# Recognition of an F-box domain-containing protein by a minibinder

The target is an F-box domain-containing protein from Magnoliopsida.

Target sequence: MELDPHMLQNQSDTSLMEEGNWKRCSRKRVSSSSSSSSSSSSSSSCSPINNLDDGCLMHIFSFLPPIPDRFNTALVCHRWNYLACHPRLWLRVDRSVKDLSEPGVFPSIETAVAASRPGDTILIAAGGVHCVSNIQIKKPICLVGAGELPDDTTLTCSRGADSALEFLSTCKLANLTVKAELGCCLLHRKGRLTIDGCILQCETNPLDYLSCPIVSTANSTEVLPLQEKSNGDGVFVSQTRIEGGAKAVLTSGDLSLQRVRVIYARTSLLFWFDVEQM

Starting binder sequence: MIVTFEFGDEVFEFELDDDGEFEFEPEDDDDGARMRLVLRDEEGNVLLLMSMREDDGRIVIDIDSDHTFISAEQLNELMKAMQKAYDRLLDRR

Predicted structure:
């Protein structure tokens, strides 16, 4: 299943950072399956590999590790960039799948994360609720909701978990809704966490002041001099709505907020951003 | 650092100390339905935009920090100042 062209066009922002392979791949427009007949008249004398049709090249690319190999192929030319970043190479989560006969399709987010490689993108099916609990993400990946809107793809974390998702590597989360009871939606330990076009909700109940949608334990004082150009660990939030919880973000590290909306119930304690010890 | 605070049609400017702590009281306004805070550096570049309003019994806070990092402590103090100003406006209704 390919992404909605509307969603891919919305992610075609030319201000993509030069850091992280996965940000470049999110810019792809999905317009059609490749046509092998379109190359019949052109036999390149410069390189035989350019004679392969799009389907063959994409199949070869599917065997490459996303980082560094597939990323490097995406730098070769416009054609290779388009194919290497094509959503058909993404892993997919579809809760209706009971038989894993189709490669790259998984019944749960946890199994897709376990199967992923550094630099993979996981597309999460819209139209349902995905139950998640303490999912640790130890490799750099991107999680993307398949719907037109963040509300279309919902991850729910029940009581007893510390978080829905725990990030131990540079990751991106996009076009998703995450709901958590009593814990946090997102727990950031290390790396650069990018949150774009999401909705984060903690359940509003008598214990709301014990919850925080985003919690980061990453310590900015641990930045080494040799990592001065390393994108910097931190939490970067854009185009995201945050509802409930005692504080929108609890962090001692770097924080960037662009076009972020925070919504609190009027009668509860107003808590803001805080660096205090958790 | 210079903080610009808009309340109704009026604009206030505040110099934020190195600790990022400040207190700001907006002037009176007839209904005080919306509050807006603009944080600028000494060159006048916008570092942070925040607004606060009430919508359907909830407090809505919009935040836009274009390419600028501010410590969570400084942001928290700004939000506390906005909350104080909002509460004072509600008490005057």

All structures and binding outcomes here are computer predictions, not measurements.

## Helix 1 and the strand contacts

The first mutant of the binder is N76→L + K84→R, both in helix 1. N76 rests against the target's F273, while K84 has no lasting contact. The mutant ranks lower than the starting design. Its placement on the target is uncertain, so contacts cannot explain why.

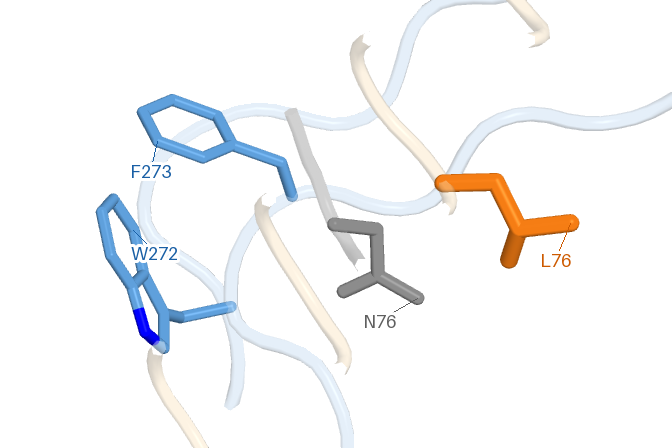
N76→L near the target's W272 and F273, with the old side chain gray, the new one orange and target residues blue. In every panel, a dashed line is a polar contact in that particular model; some don't hold up in repeat predictions, and the text doesn't count them.

E54→Q + D62→W removes acids from strands 5 and 6, which form salt bridges with the target's R266 and R261, respectively. Predicted affinity decreases. No reliable complex emerges, but losing charge pairing with these arginines is a plausible cause.

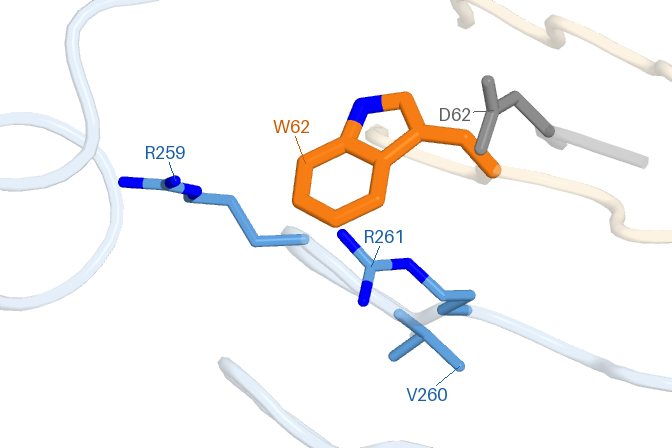
D62→W beside the target's R259, V260 and R261.

D62→K + F69→L alters the same partner of the target's R261, along with a loop residue lying against the target's F236, D254 and S256. This mutant is expected to be a weaker binder. Its binding mode is unresolved, although lysine could repel the arginine that aspartate attracts.

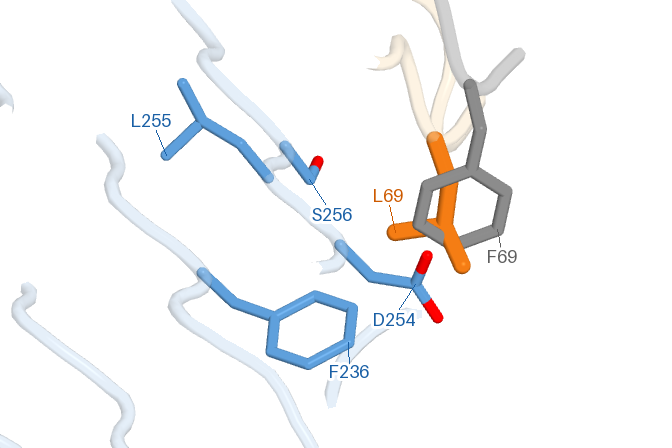
F69→L near the target's F236, D254, L255 and S256.

D62→N + F69→L + I70→E + L90→Y revisits both positions and adds loop residue I70 and helix residue L90, which graze the target's L255 and R266, respectively. The combination is computed to be unfavorable, again without a dependable placement. The results so far suggest that an acid suits position 62, though it never changes alone.

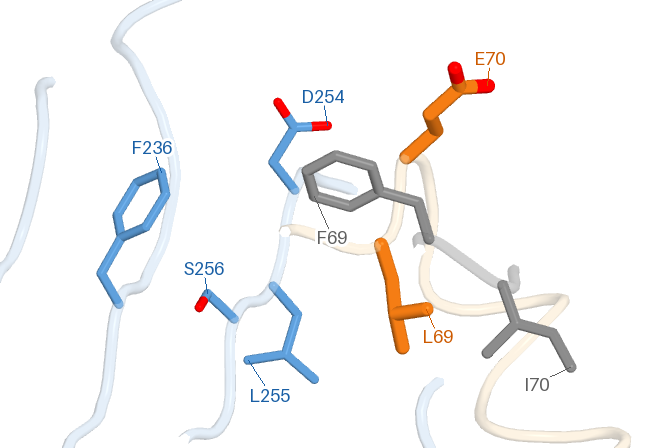
F69→L + I70→E near the target's F236, D254, L255 and S256.

In I63→V + Q83→E, the original strand residue I63 packs against the target's L257 and F273 and makes backbone hydrogen bonds with its R259 and V260. Helix residue Q83 touches the target's L270 and W272. The mutant is predicted to bind more weakly. No trustworthy structure is available, but a charge may be costly beside such nonpolar neighbors.

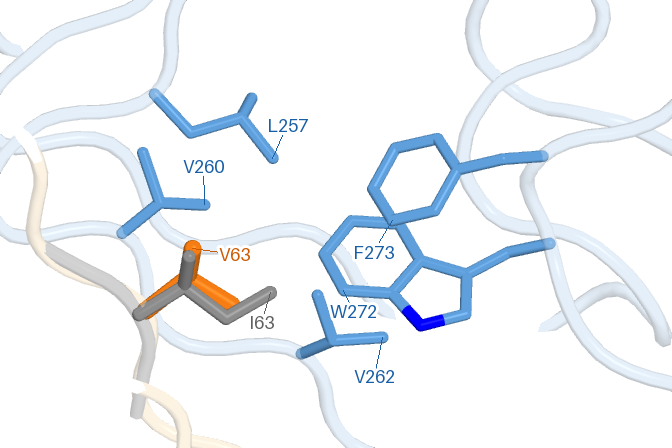
I63→V with the target's L257, V260, V262, W272 and F273.

## Where strand 6 and the helix meet the target

I59→V + L75→F changes a strand residue that pairs with the backbone of the target's Y264 and leans on its R266, and a helix residue that only brushes its L255 and L257. Predicted affinity is essentially unchanged, and the starting design stays. V59 keeps the backbone bond and shifts to the target's L269, while F75 meets its L255, L257 and F273. Extra packing need not bring a net gain.

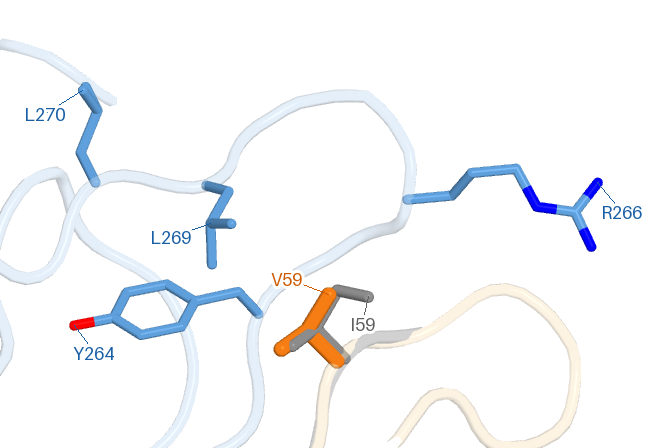
I59→V near the target's Y264, R266, L269 and L270.

E54→H + N76→F replaces the binder residues that pair with the target's R266 and touch its F273, respectively. The mutant ranks lower and has no well-defined placement. Either the missing acid or a nonpolar side chain at 76 could be responsible, as each echoes an earlier mutant.

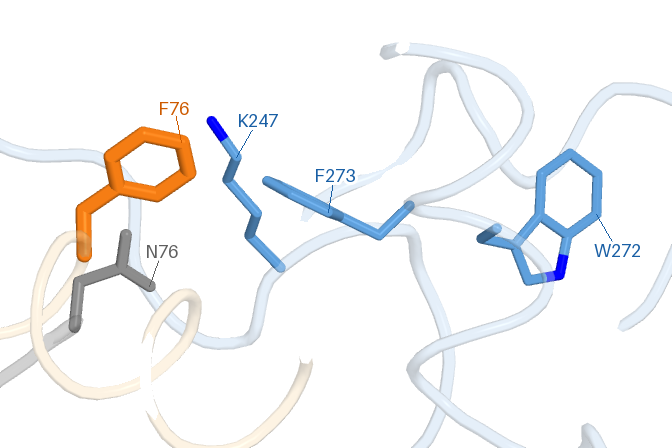
N76→F near the target's K247, W272 and F273.

V60→I + I61→M + I63→V + S65→Y reworks strand 6. On the target, V60 touches R261, I61 touches Y264, and I63 touches L257 and F273. Binder residues 61, 63 and 65 also hydrogen-bond to the target's strand backbone. This mutant is predicted to bind more tightly and becomes the best design so far.

Y65 now packs against the target's L255 and L257, and I60 still meets its R261. M61 and V63 keep backbone bonds to the target's V262 and V260, but lose its Y264, F273 and R259. Nearby, the binder's D66 bonds to the target's S256 and H67 engages its D254 and L255, while F69 leaves its F236. Better coverage of this end of the target strand may explain the gain, though no replacement is isolated. I63→V is evidently tolerable in this company.

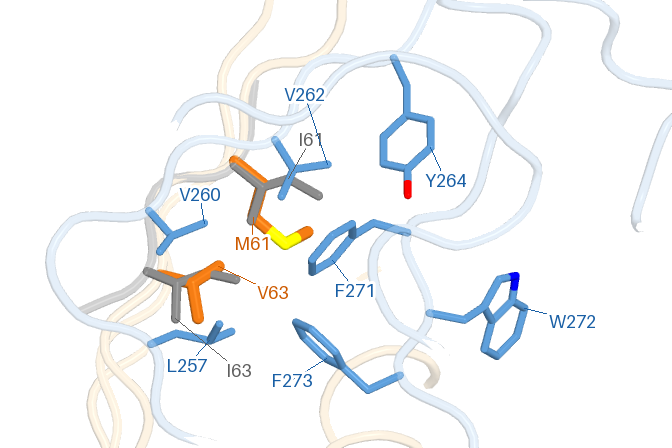
I63→V + I61→M among the target's L257, V260, V262, Y264 and F273.

Q83→L + K84→R returns to the helix, where Q83 touches the target's L270 and K84 has no stable partner. Predicted affinity increases, and both replacements are carried forward. L83 packs against the target's Y264 and L269, while R84 lies on its F273 and forms a salt bridge with its E276. The binder's A72 gains the target's L255, although D66 loses its bond to S256, and L75 and N76 let go of F273. Leucine probably suits this nonpolar patch better than glutamine or glutamate, but R84 may share the credit.

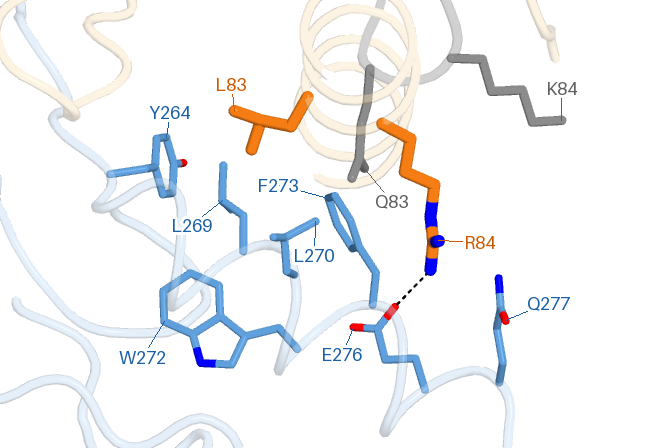
Q83→L + K84→R with the target's Y264, L269, F273 and E276.

## The loops flanking strand 6

G57→D + Y65→V changes a loop glycine bonded to the backbone of the target's R266, and the tyrosine covering its L255 and L257. The pair is computed to be unfavorable relative to the best design so far. Both backbone bonds survive, but V65 reaches only the target's L257. Reduced packing may contribute, as may the loss of glycine's flexibility.

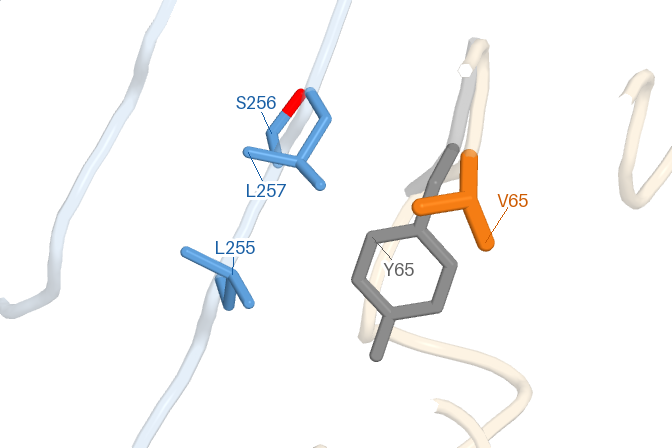
Y65→V beside the target's L255, S256 and L257.

Y65→V + F69→Q combines the same tyrosine replacement with a change at F69, which by now has no persistent target contact. The mutant is expected to be a weaker binder. V65 again misses the target's L255, and Q69 finds no partner. The binder's H67 and A72 lose packing on the target's D254 and L255, respectively, and E54 takes over from D91 in pairing with the target's R266. The shared replacement suggests that valine serves less well than tyrosine here.

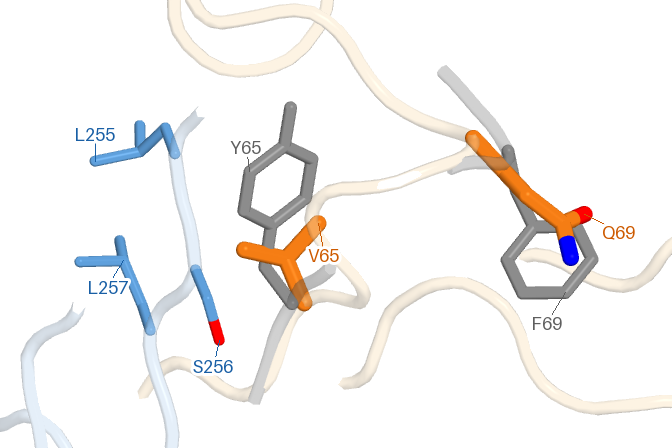
Y65→V + F69→Q near the target's L255, S256 and L257.

## The helix face and the ends of the strand

D19→G + D87→V removes a loop aspartate with no regular target contact and a helix aspartate that forms a salt bridge with the target's R266. The mutant ranks higher and becomes the best design so far. V87 packs against the target's L269 and L270, while G19 remains unengaged. Covering these leucines is probably worth more than the lost salt bridge, although an indirect effect of G19 cannot be excluded.

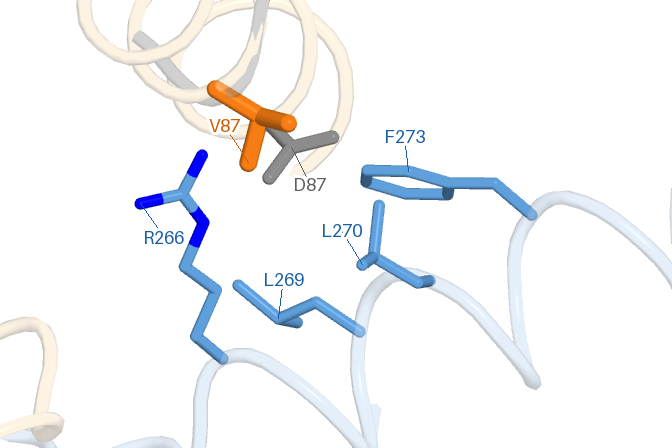
D87→V among the target's R266, L269, L270 and F273.

Next is V63→Y + Y65→F + D66→N + E73→L. V63 and Y65 both touch the target's L257, Y65 also covers its L255, and D66 and E73 only skim its L255 and T251, respectively. Predicted affinity decreases. The binder shifts, with Y63 reaching the target's V262 and Y264, and F65 exchanging its L255 for S256. N66 and L73 contribute little contact. The binder's F69 regains the target's F236, but H67 loses packing on its D254 and L255, and D64 loses a bond to its R259. The bulk of Y63 may displace the strand.

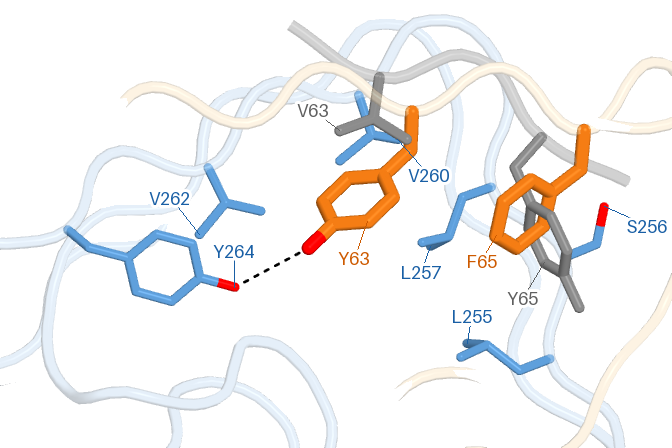
V63→Y + Y65→F with the target's L255, S256, L257, V262 and Y264.

In I59→F + E73→S + L75→M + R84→A, the original I59 meets the target's Y264 and R266, and R84 lies on its F273. E73 lightly contacts the target's T251, and L75 its L255 and L257. The mutant is predicted to bind more weakly. F59 adds the target's L269 and A84 retains its F273, but S73 and M75 make no sustained contact. The binder's L90 and D91 release the target's R266, which pairs with E54 instead. The larger ring may disturb this end of the helix, though the cause is not isolated.

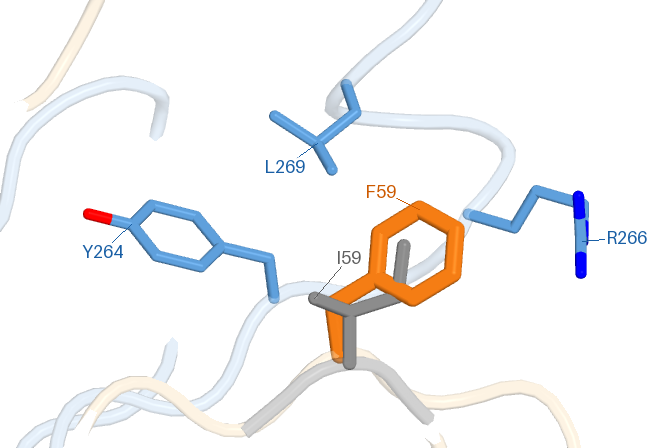
I59→F beside the target's Y264, R266 and L269.

I60→V + A72→L shrinks a strand residue touching the target's R261 and enlarges a helix residue touching its L255. The combination is computed to be unfavorable. V60 keeps its contact and L72 extends to the target's T251 and S252, but the binder moves. N76 loses a hydrogen bond to the target's V249, and E54 again replaces D91 at the target's R266. Leucine may wedge the helix away where alanine fits closely.

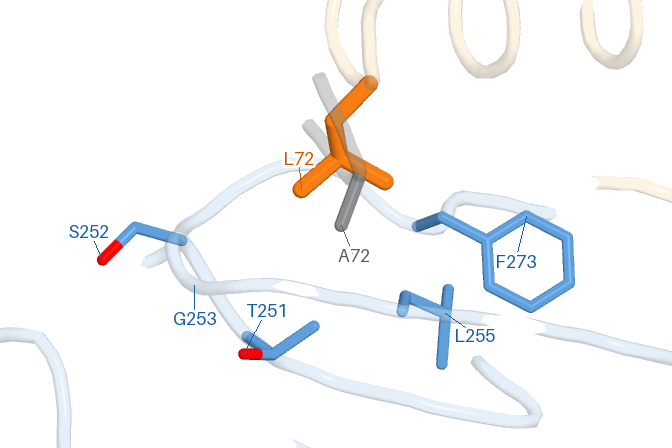
A72→L near the target's T251, S252, G253 and L255.

Y65→I + H67→P replaces the tyrosine on the target's L255 and L257, and a loop histidine that packs against and hydrogen-bonds with its D254 and L255. The mutant ranks about the same and is not carried forward. I65 keeps only the target's L257, and P67 touches its S256. The binder's L75 gains the target's L257, and V63 replaces D64 in bonding to its R259. These adjustments may compensate, so contact between position 65 and the target's L255 appears dispensable in some settings.

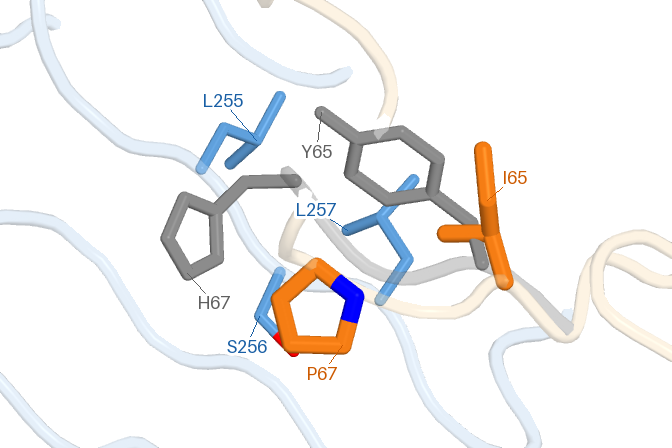
H67→P + Y65→I by the target's L255, S256 and L257, with the old binder superimposed on the new pose.

## The assembled interface

The best design overall carries D19→G + V60→I + I61→M + I63→V + S65→Y + Q83→L + K84→R + D87→V. It ranks far higher than the starting design, and its interface is predicted with confidence.

Final binder sequence: MIVTFEFGDEVFEFELDDGGEFEFEPEDDDDGARMRLVLRDEEGNVLLLMSMREDDGRIIMDVDYDHTFISAEQLNELMKAMLRAYVRLLDRR

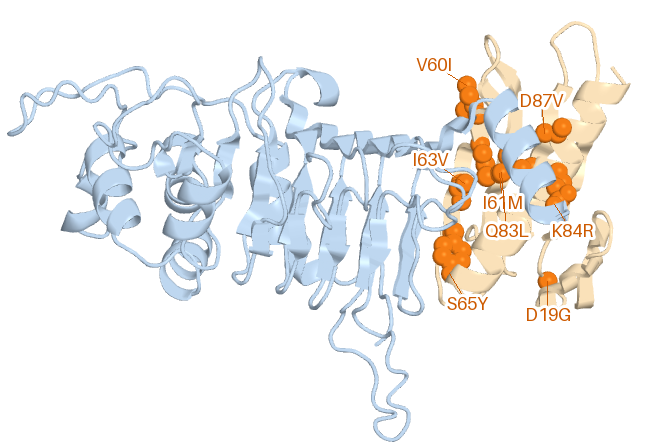
The final complex, with the target pale blue, the binder pale orange and side chains that differ from the start as orange spheres.

## What this target wants

The predictions favor a binder strand that pairs, through positions 59, 61, 63 and 65, with the backbone of the target's Y264, V262, V260 and L257. They favor a compact nonpolar residue at 63, an acid at 62 facing the target's R261, and tyrosine at 65 with histidine at 67 near its D254 to L257, although isoleucine with proline does about as well.

On the binder's helix, they favor nonpolar side chains at 83 and 87 over the target's Y264, L269 and L270, a small residue at 72 and a polar one at 76. The binder's K80 and R84 lie against the target's F273, with K80 pairing with its E276, while L90 and D91 hold its R266.

Since replacements always come in groups, the cautions are inferences. The predictions discourage removing the acid at 62, placing one at 83, using valine at 65, and adding bulk at 59, 63 or 72.